Mutating an antibody against a glucose transporter's EIIB subunit

The target was EIIB, a subunit of a glucose phosphotransferase (PTS) transporter from Lactobacillales. The site spanned several strands, their adjoining loops and a helical face, and the binder was an antibody Fv. All structures and binding outcomes here were computed, not measured.

Target sequence: TEYTDREVQYKKTGGYDAPGILAALGGQENIQAIDNCITRLRLVLADANKVDDDKLKQLGALGVVHLDAQNVQVIIGTKVTTVRNQLEMILG

Starting antibody: VH: QVQLQQSRAELARPGASVKMSCKASGYTSTLRKMQWVKQRPGQALEWIGYIILRNGVTKNNQKFKDKATLTADKSSSTAYMQLSSLTSDDSAVYYCARNHNDDEYWGQGTTLTVSS VL: DIVLTQSPAILSVTPGDSVSLSCRASQSISDDLHWYQQRSHESPRLLITYASIRLSGIPSRFSGNGSGTDFTLNINSVETEDFGMYFCQQDSGFPLTFGGGTKLEIK

This is the structural model for those sequences.
């Protein structure tokens, strides 16, 4: 399916680099909330301007959506729950 | 697995305040938003706002800025909503909701009836 | 605020019929449109996210399409458990808003 195809693409580009993704999101101190739906990380950040969109895409994100100055979504694909779990383990 | 248990139905008089709760169980991370939604009978759902359990940060619908106050107790994974200066327009079912993994979970709703 | 206009308000059908429910946004919301079902006396249940992505456990007879301002929820071969209210919701912009709903009822 479309989700399976995106998941395979994410793995090929090293999309399980949770520390790298966290750094591209502005570091631990920038994260206020982290959540997901089927395909997207849903983040509340202290400052969305600290997000490095290009780096997230290099790390395998399919897209980045800025809803406002705090609310950002990162399109990951069907492995999004795995990525969120890994980020949560770092964030404690 | 994840469950959102909301507090019991409330009956209130105009001008009073009520405080209702939404307790998460099954998965207790405080790095989550808890959303609040109002549903009047026969009307569209209205988004009230969200609160982040860990730090109390909120985002509110401007329409509810002076009506609803969102707070949280991170130690019990419970979100609270206080409605003030009640009128009959506040009579509604109020839901809390949050995501966990690829699903969205809703509480069972708390019915508020404001009658004179 | 982004206004979501649903039509029709009421759709009366016989089980086995196929139907389409419309949701129109007052401005482009890309694919940030989600569909909910609410049966009588129940909490809303998310069916479709981001216009066309069906949640796990949702029957394949439900499908969604659209982008921009015009969105459709399709139900192929309506079953008796499908009767109830259907809402669209957007999260392209704050405040989050919902459509007024379409009631799917037995003819």
């Amino acid at each position: 399916t479309e989700y399976t195809d995106r998941e395979v693409q994410y793995k090929k580009t090293g999309g399980y680099d949770a520390p790298g993704i966290l750094a591209a999101l502005g570091g631990q101190e920038n994260i206020q909330a982290i959540d997901n739906c089927i395909t997207r990380l849903r983040l509340v950040l202290a400052d969305a301007n600290k997000v490095d969109d290009d780096k997230l895409k290099q790390l395998g994100a399919l897209g980045v959506v800025h809803l406002d100055a705090q609310n950002v979504q990162v399109i990951i694909g069907t492995k999004v729950t795995t990525v969120r779990n890994q980020l949560e383990m770092i964030l404690g | 697995q994840v469950q959102l248990q909301q507090s019991r139905a409330e009956l209130a008089r105009p001008g009073a305040s009520v405080k209702m709760s939404c307790k998460a169980s099954g998965y207790t991370s405080t790095l989550r938003k808890m959303q609040w939604v109002k549903q009047r009978p026969g009307q569209a759902l209205e988004w009230i706002g969200y609160i982040i359990l860990r730090n109390g940060v909120t985002k509110n619908n401007q329409k509810f800025k002076d009506k609803a106050t969102l707070t949280a107790d991170k130690s019990s994974s419970t979100a609270y909503m206080q409605l003030s200066s009640l009128t009959s327009d506040d009579s509604a079912v109020y839901y809390c909701a949050r995501n966990h993994n690829d699903d969205e979970y809703w509480g069972q709703g708390t019915t508020l009836t404001v009658s004179s | 605020d982004i206004v979501l206009t649903q039509s029709p308000a009421i759709l009366s059908v016989t089980p086995g019929d196929s139907v389409s429910l419309s949701c129109r946004a007052s401005q482009s919301i890309s694919d940030d449109l989600h569909w909910y079902q609410q049966r009588s006396h129940e909490s809303p249940r998310l069916l479709i996210t981001y216009a066309s992505i069906r949640l796990s456990g949702i029957p394949s007879r439900f499908s969604g399409n659209g982008s921009g301002t015009d969105f459709t929820l399709n139900i192929n071969s309506v079953e008796t458990e499908d009767f109830g209210m259907y809402f669209c919701q957007q999260d392209s912009g704050f405040p989050l808003t919902f459509g007024g709903g379409t009631k799917l009822e037995i003819k």

Numbering runs sequentially along each chain, not by an antibody scheme. The target's strands presented Ala33, Val44, Arg40, Arg42 and Gln73, a loop carried Cys37, Ile38 and Thr39, and the helical face offered Arg84 and Glu88. Each mutant was built on, and compared with, the best design so far, called the parent.

Judged against the starting design, VH I52V had a firmer predicted hold on the target. In CDR-H2, Ile52 had packed against the target's Gln32, Ala33 and Val44. Valine kept only Ala33, while VH Asn55 gained a hydrogen bond to the target's Gln32 backbone. The shorter side chain may have let the loop settle more comfortably. This mutant became the parent.

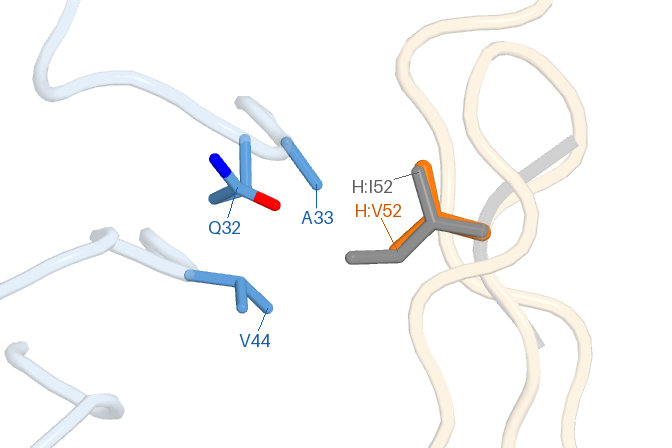
VH I52V near Gln32, Ala33 and Val44, with the old side chain gray, the new one orange and target residues blue. Dashes in these pictures mark polar contacts in a single prediction; only those that persist from model to model count as bonds in the text.

VH R32Y, in CDR-H1, was predicted to be affinity-neutral. Arg32 had hydrogen-bonded to the target's Ile34 backbone and formed salt bridges with Asp35 and Glu88, but it also lay against the like-charged Arg84. Tyrosine only grazed the target's Ala33. Relief from repulsion may have offset the lost bonds.

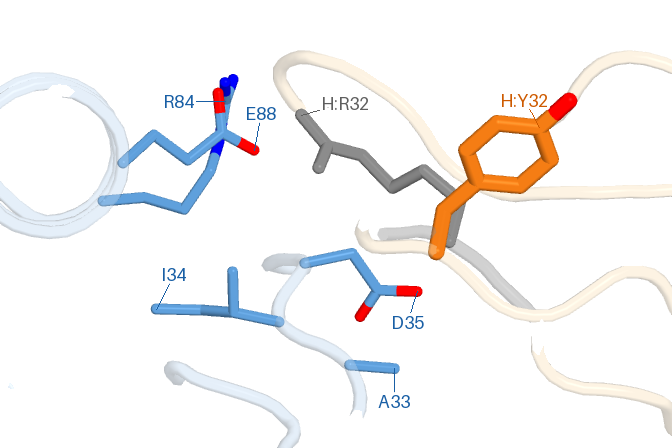
VH R32Y with target Ala33, Ile34, Asp35, Arg84 and Glu88.

VH R32S left modeled binding about unchanged. The small serine gave up arginine's bonds and just brushed the target's Ile34 and Asp35, and VH Arg54 lost its hydrogen bond to the target's Gly92 backbone. Arginine's many contacts apparently added little on balance.

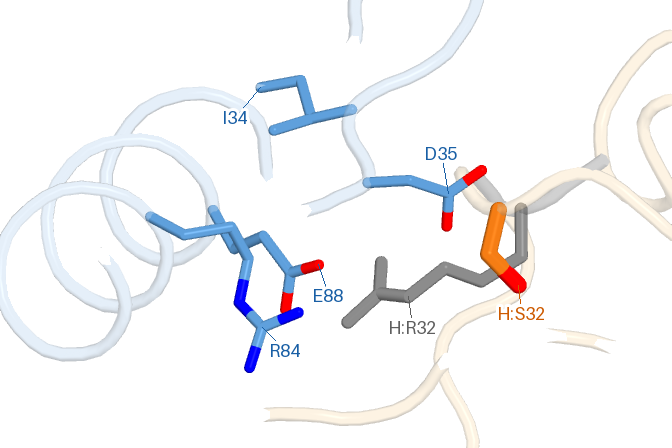
VH R32S with target Ile34, Asp35, Arg84 and Glu88.

The predicted effect of VL Y50F was neither stronger nor weaker binding. This CDR-L2 tyrosine had packed against the target's Cys37 and Arg40 and hydrogen-bonded to Arg42 and Gln73. Phenylalanine, lacking the hydroxyl, kept only the packing, while VL Thr49 picked up the target's Ile38. In this parent the ring seemed sufficient.

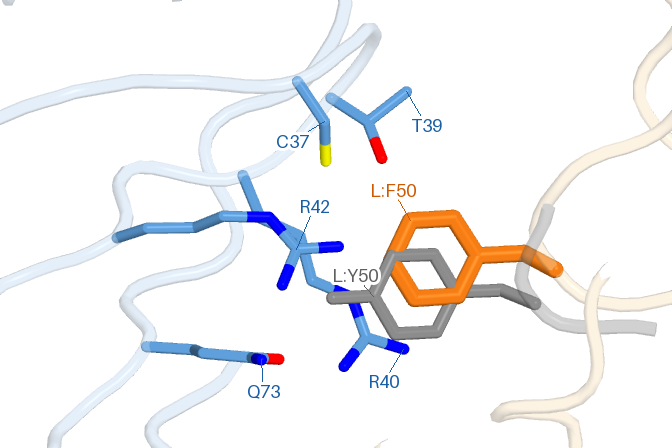
VL Y50F with target Cys37, Thr39, Arg40, Arg42 and Gln73.

The calculations indicated that VH D102Y disfavored complex formation. Asp102, in CDR-H3, had rested against the target's Ile38. Tyrosine added contact with Cys37, but VH Ser29 and Asn55 lost their hydrogen bonds to the target. A bulky ring may have been hard to fit against this loop.

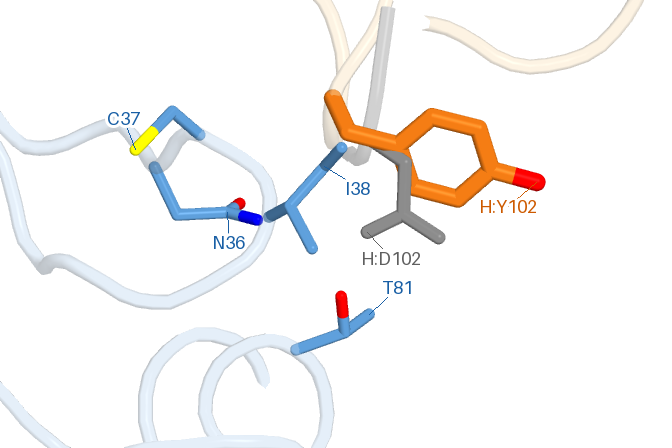
VH D102Y with target Asn36, Cys37, Ile38 and Thr81.

Under VH R32M, predicted affinity held steady. Methionine is long and flexible like arginine, but uncharged, and it traded the salt bridges and backbone bond for a faint touch on the target's Ala33. As with tyrosine and serine, attraction and repulsion vanished together, perhaps canceling out.

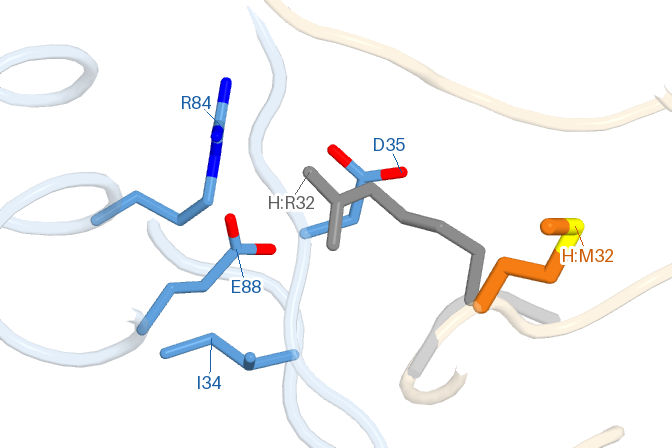
VH R32M with target Ile34, Asp35, Arg84 and Glu88.

With VL R54L, the modeled grip was neither firmer nor looser than the parent's. Both arginine and leucine made only marginal contact with the target's Ile38 from this CDR-L2 position, which was probably too peripheral for the change in charge to matter.

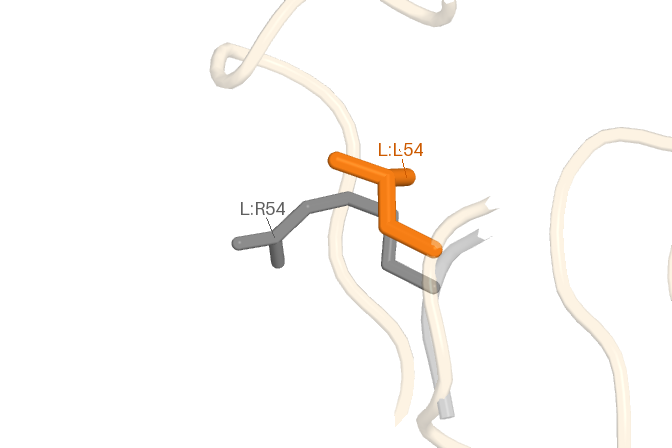
VL R54L, with no target residue close enough to be drawn.

VL F94I was an affinity-reducing change in the model. In CDR-L3, Phe94 had spread across the target's Leu67, Asp68 and Asn71, whereas isoleucine reached only Asn71. Both are hydrophobic, so the broad, flat shape of the ring was probably what suited this surface.

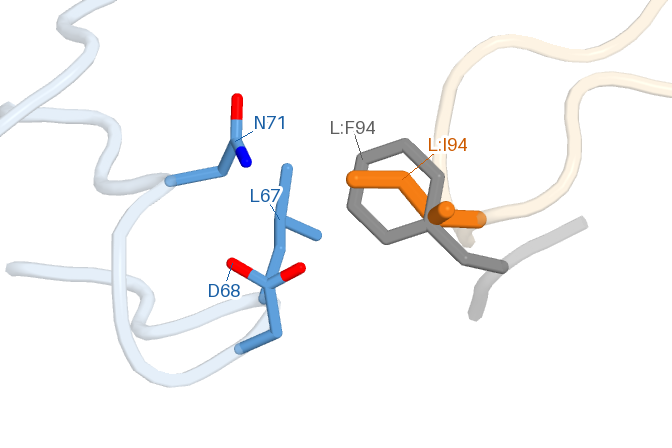
VL F94I with target Leu67, Asp68 and Asn71.

VL I53E was predicted to strengthen binding. The CDR-L2 isoleucine had packed against the target's Ile38, and glutamate instead hydrogen-bonded to the neighboring Thr39. VH Asp102 gained a hydrogen bond to the target's Asn36, although the links from VH Arg32 to target Asp35 and from VL Tyr50 to target Arg42 disappeared. A polar partner for the threonine seemed worth more than the hydrophobic contact. The new parent carried VH I52V + VL I53E.

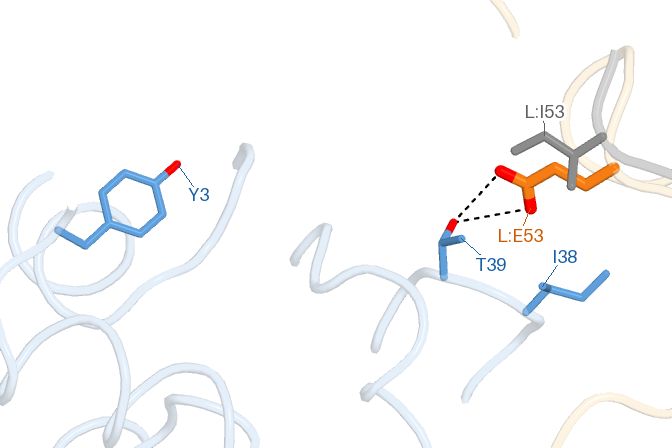
VL I53E with target Tyr3, Ile38 and Thr39.

The computed effect of VH K33M was weaker binding. In CDR-H1, lysine and methionine both packed against the target's Val44, so the main difference was the missing charge. VH Ser29 and Asn55 lost their hydrogen bonds, but that had also happened in the neutral VH R32Y mutant. The contacts did not clearly explain this result.

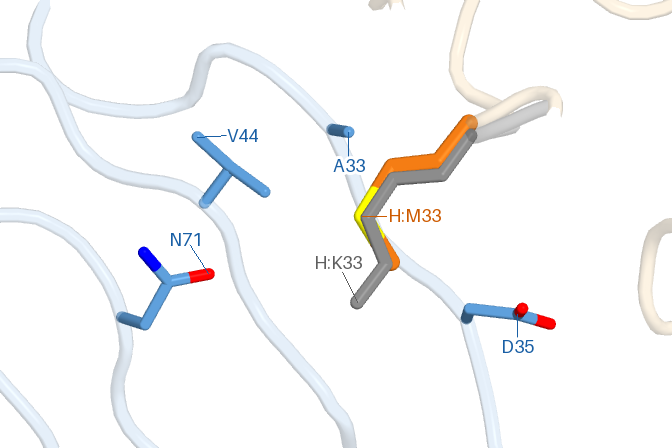
VH K33M with target Ala33, Asp35, Val44 and Asn71.

According to the calculations, VH N101G made complex formation less favorable. The CDR-H3 asparagine had hydrogen-bonded to the target's Arg84, while glycine only skimmed Asp35, Asn36 and Cys37. Salt bridges appeared elsewhere, but VH Lys33 also sat close to the target's like-charged Arg42. Losing the amide and loosening the loop may both have contributed.

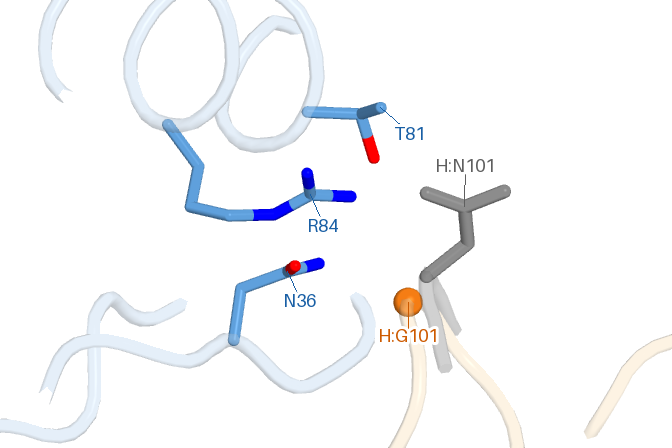
VH N101G with target Asn36, Thr81 and Arg84.

Under VL Y50D, computed affinity went down. Aspartate replaced tyrosine's packing on the target's Cys37 and Arg40, and its bond to Gln73, with a hydrogen bond to Thr39 and a salt bridge to Arg42. Meanwhile VL Glu53 lost its own bond to that threonine. Complementary charge apparently could not stand in for the aromatic side chain.

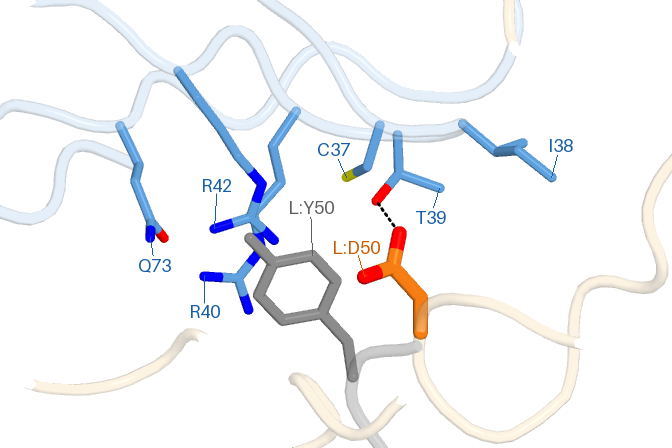
VL Y50D with target Cys37, Ile38, Thr39, Arg40, Arg42 and Gln73.

VL Y50F, now made in the parent containing VL Glu53, had a looser predicted hold on the target. Phenylalanine again kept the packing on the target's Cys37 and Arg40 and dropped the bond to Gln73. The contacts did not reveal why this had been tolerated earlier, but the hydroxyl's value seemed to depend on its surroundings.

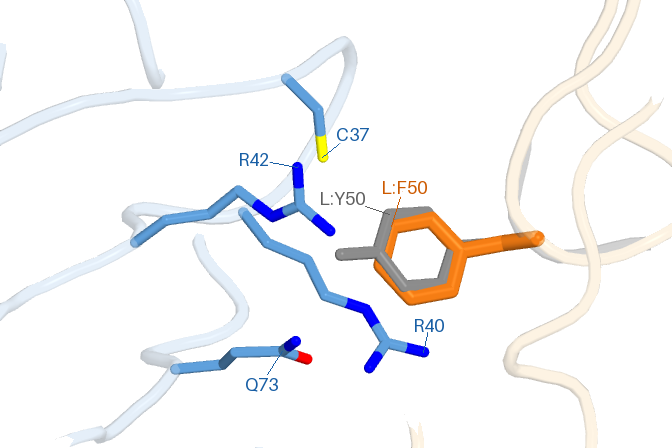
VL Y50F with target Cys37, Arg40, Arg42 and Gln73.

VH D102L was predicted to reduce affinity. In this parent, Asp102 hydrogen-bonded to the target's Asn36 and Thr81 and touched Ile38. Leucine instead packed against Asn36 and Cys37, and VL Leu55 lost contact with the target's Ile38. Like tyrosine, it may have brought too much bulk to a partly polar spot.

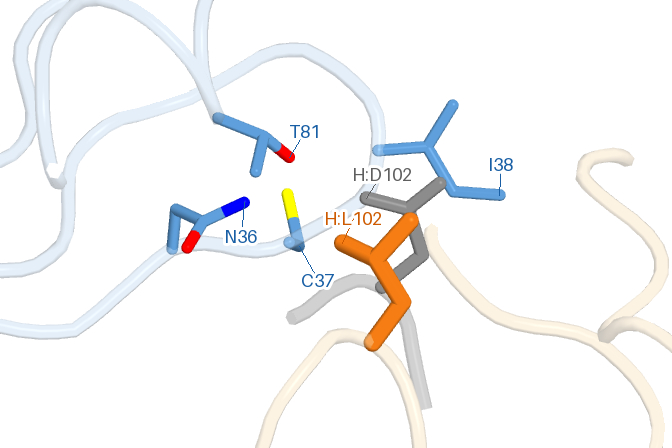
VH D102L with target Asn36, Cys37, Ile38 and Thr81.

VH D102G left predicted binding essentially unchanged. Glycine gave up aspartate's side-chain contacts but formed a backbone-to-backbone hydrogen bond with the target's Asn36. The carboxylate therefore looked dispensable, which suggested that tyrosine and leucine had suffered more from their size than from lacking a charge.

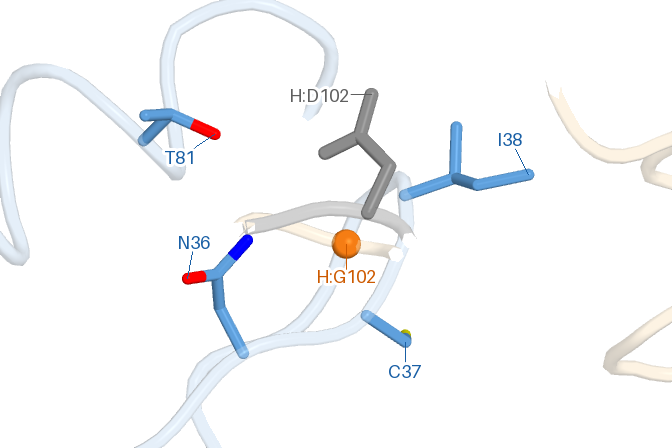
VH D102G with target Asn36, Cys37, Ile38 and Thr81.

The predicted effect of VL D32E was stronger binding. In CDR-L1, Asp32 had formed a salt bridge with the target's Arg40. Glutamate kept it and added a hydrogen bond to Gln73, presumably because its extra methylene gave the same charge a longer reach. The mutation joined VH I52V + VL I53E in the parent.

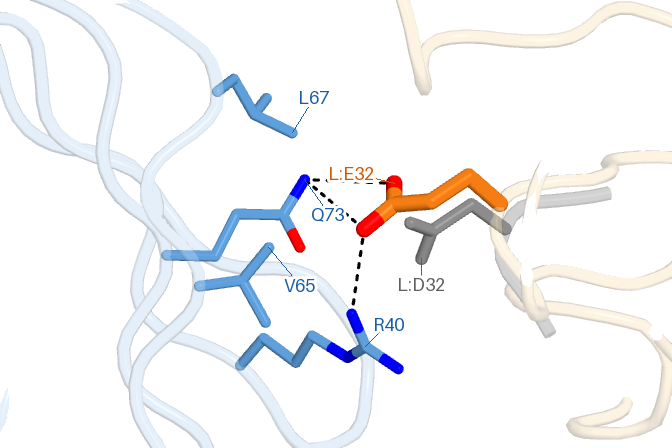
VL D32E with target Arg40, Val65, Leu67 and Gln73.

The calculations indicated that VL Y50Q strongly disfavored complex formation. Tyr50 now packed against the target's Cys37, Arg40 and Gln73. Glutamine retained only Cys37 and made hydrogen bonds to Thr39 and the Ile38 backbone, while VL Glu32 lost its bond to the target's Gln73. As with aspartate, new polar contacts seemed a poor exchange for the ring.

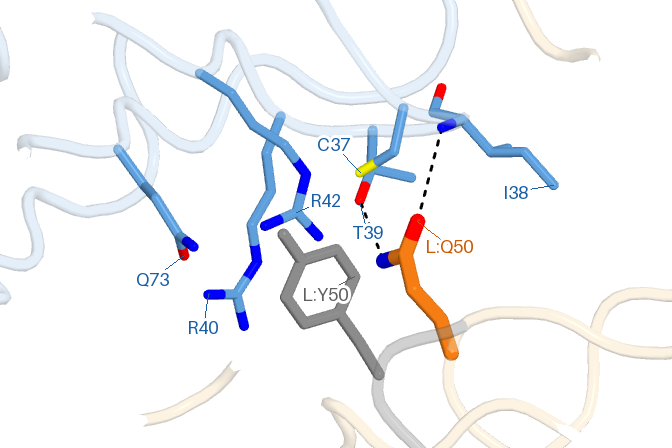
VL Y50Q with target Cys37, Ile38, Thr39, Arg40, Arg42 and Gln73.

Under VL E53I, which restored the original residue, predicted affinity fell. Glutamate had both packed against and hydrogen-bonded to the target's Thr39, and isoleucine returned to Ile38. No other contacts changed, supporting the idea that engaging Thr39 was the better use of this position.

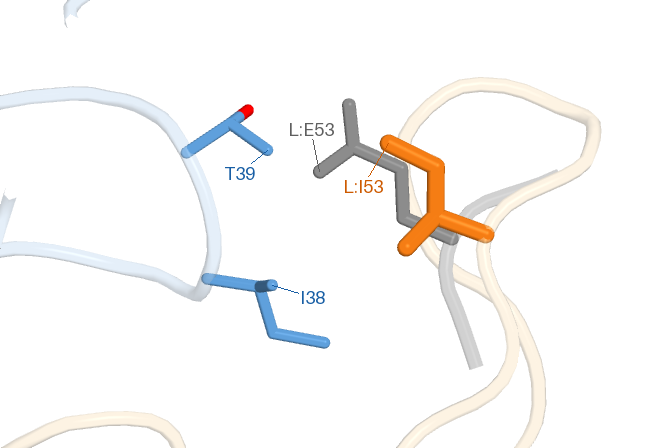
VL E53I with target Ile38 and Thr39.

The best design overall carried VH I52V + VL D32E + VL I53E. Its predicted binding was far better than that of the starting antibody, and its interface was modeled with confidence.

Final antibody: VH: QVQLQQSRAELARPGASVKMSCKASGYTSTLRKMQWVKQRPGQALEWIGYIVLRNGVTKNNQKFKDKATLTADKSSSTAYMQLSSLTSDDSAVYYCARNHNDDEYWGQGTTLTVSS VL: DIVLTQSPAILSVTPGDSVSLSCRASQSISDELHWYQQRSHESPRLLITYASERLSGIPSRFSGNGSGTDFTLNINSVETEDFGMYFCQQDSGFPLTFGGGTKLEIK

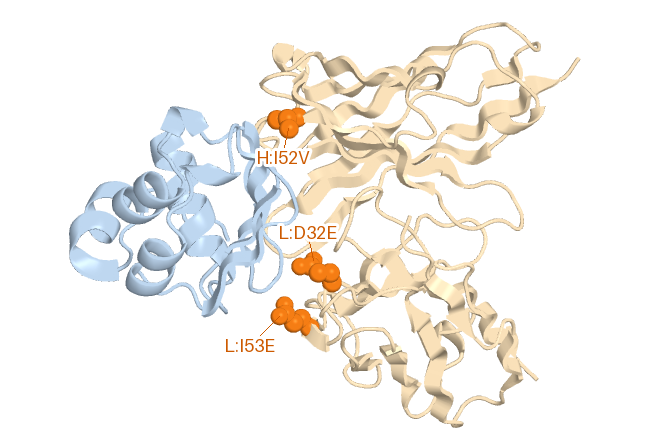
The final complex, with the target pale blue, the binder pale orange and the side chains that differ from the start shown as orange spheres.

For this target, the predictions favored aromatic rings at two places: tyrosine at VL 50, over the target's Cys37, Arg40 and Gln73, and phenylalanine at VL 94, against its Asp68 and Asn71. They favored glutamate on either side of that tyrosine, at VL 32 to reach the target's Arg40 and Gln73 and at VL 53 to bond with its Thr39. In VH, they preferred a compact valine at 52 against the target's Ala33, lysine at 33 beside its Val44, and asparagine at 101 as a partner for its Arg84. VH 32 and VL 54 tolerated every substitution tried.

The changes to avoid, by the same predictions, were bulky hydrophobic residues at VH 102, where aspartate or glycine served, and loss of the ring at VL 50 or VL 94. Even removing the VL Tyr50 hydroxyl was unfavorable once VL Glu53 was present. The target appeared to want those rings kept in place, with polar side chains long enough to reach the residues around them.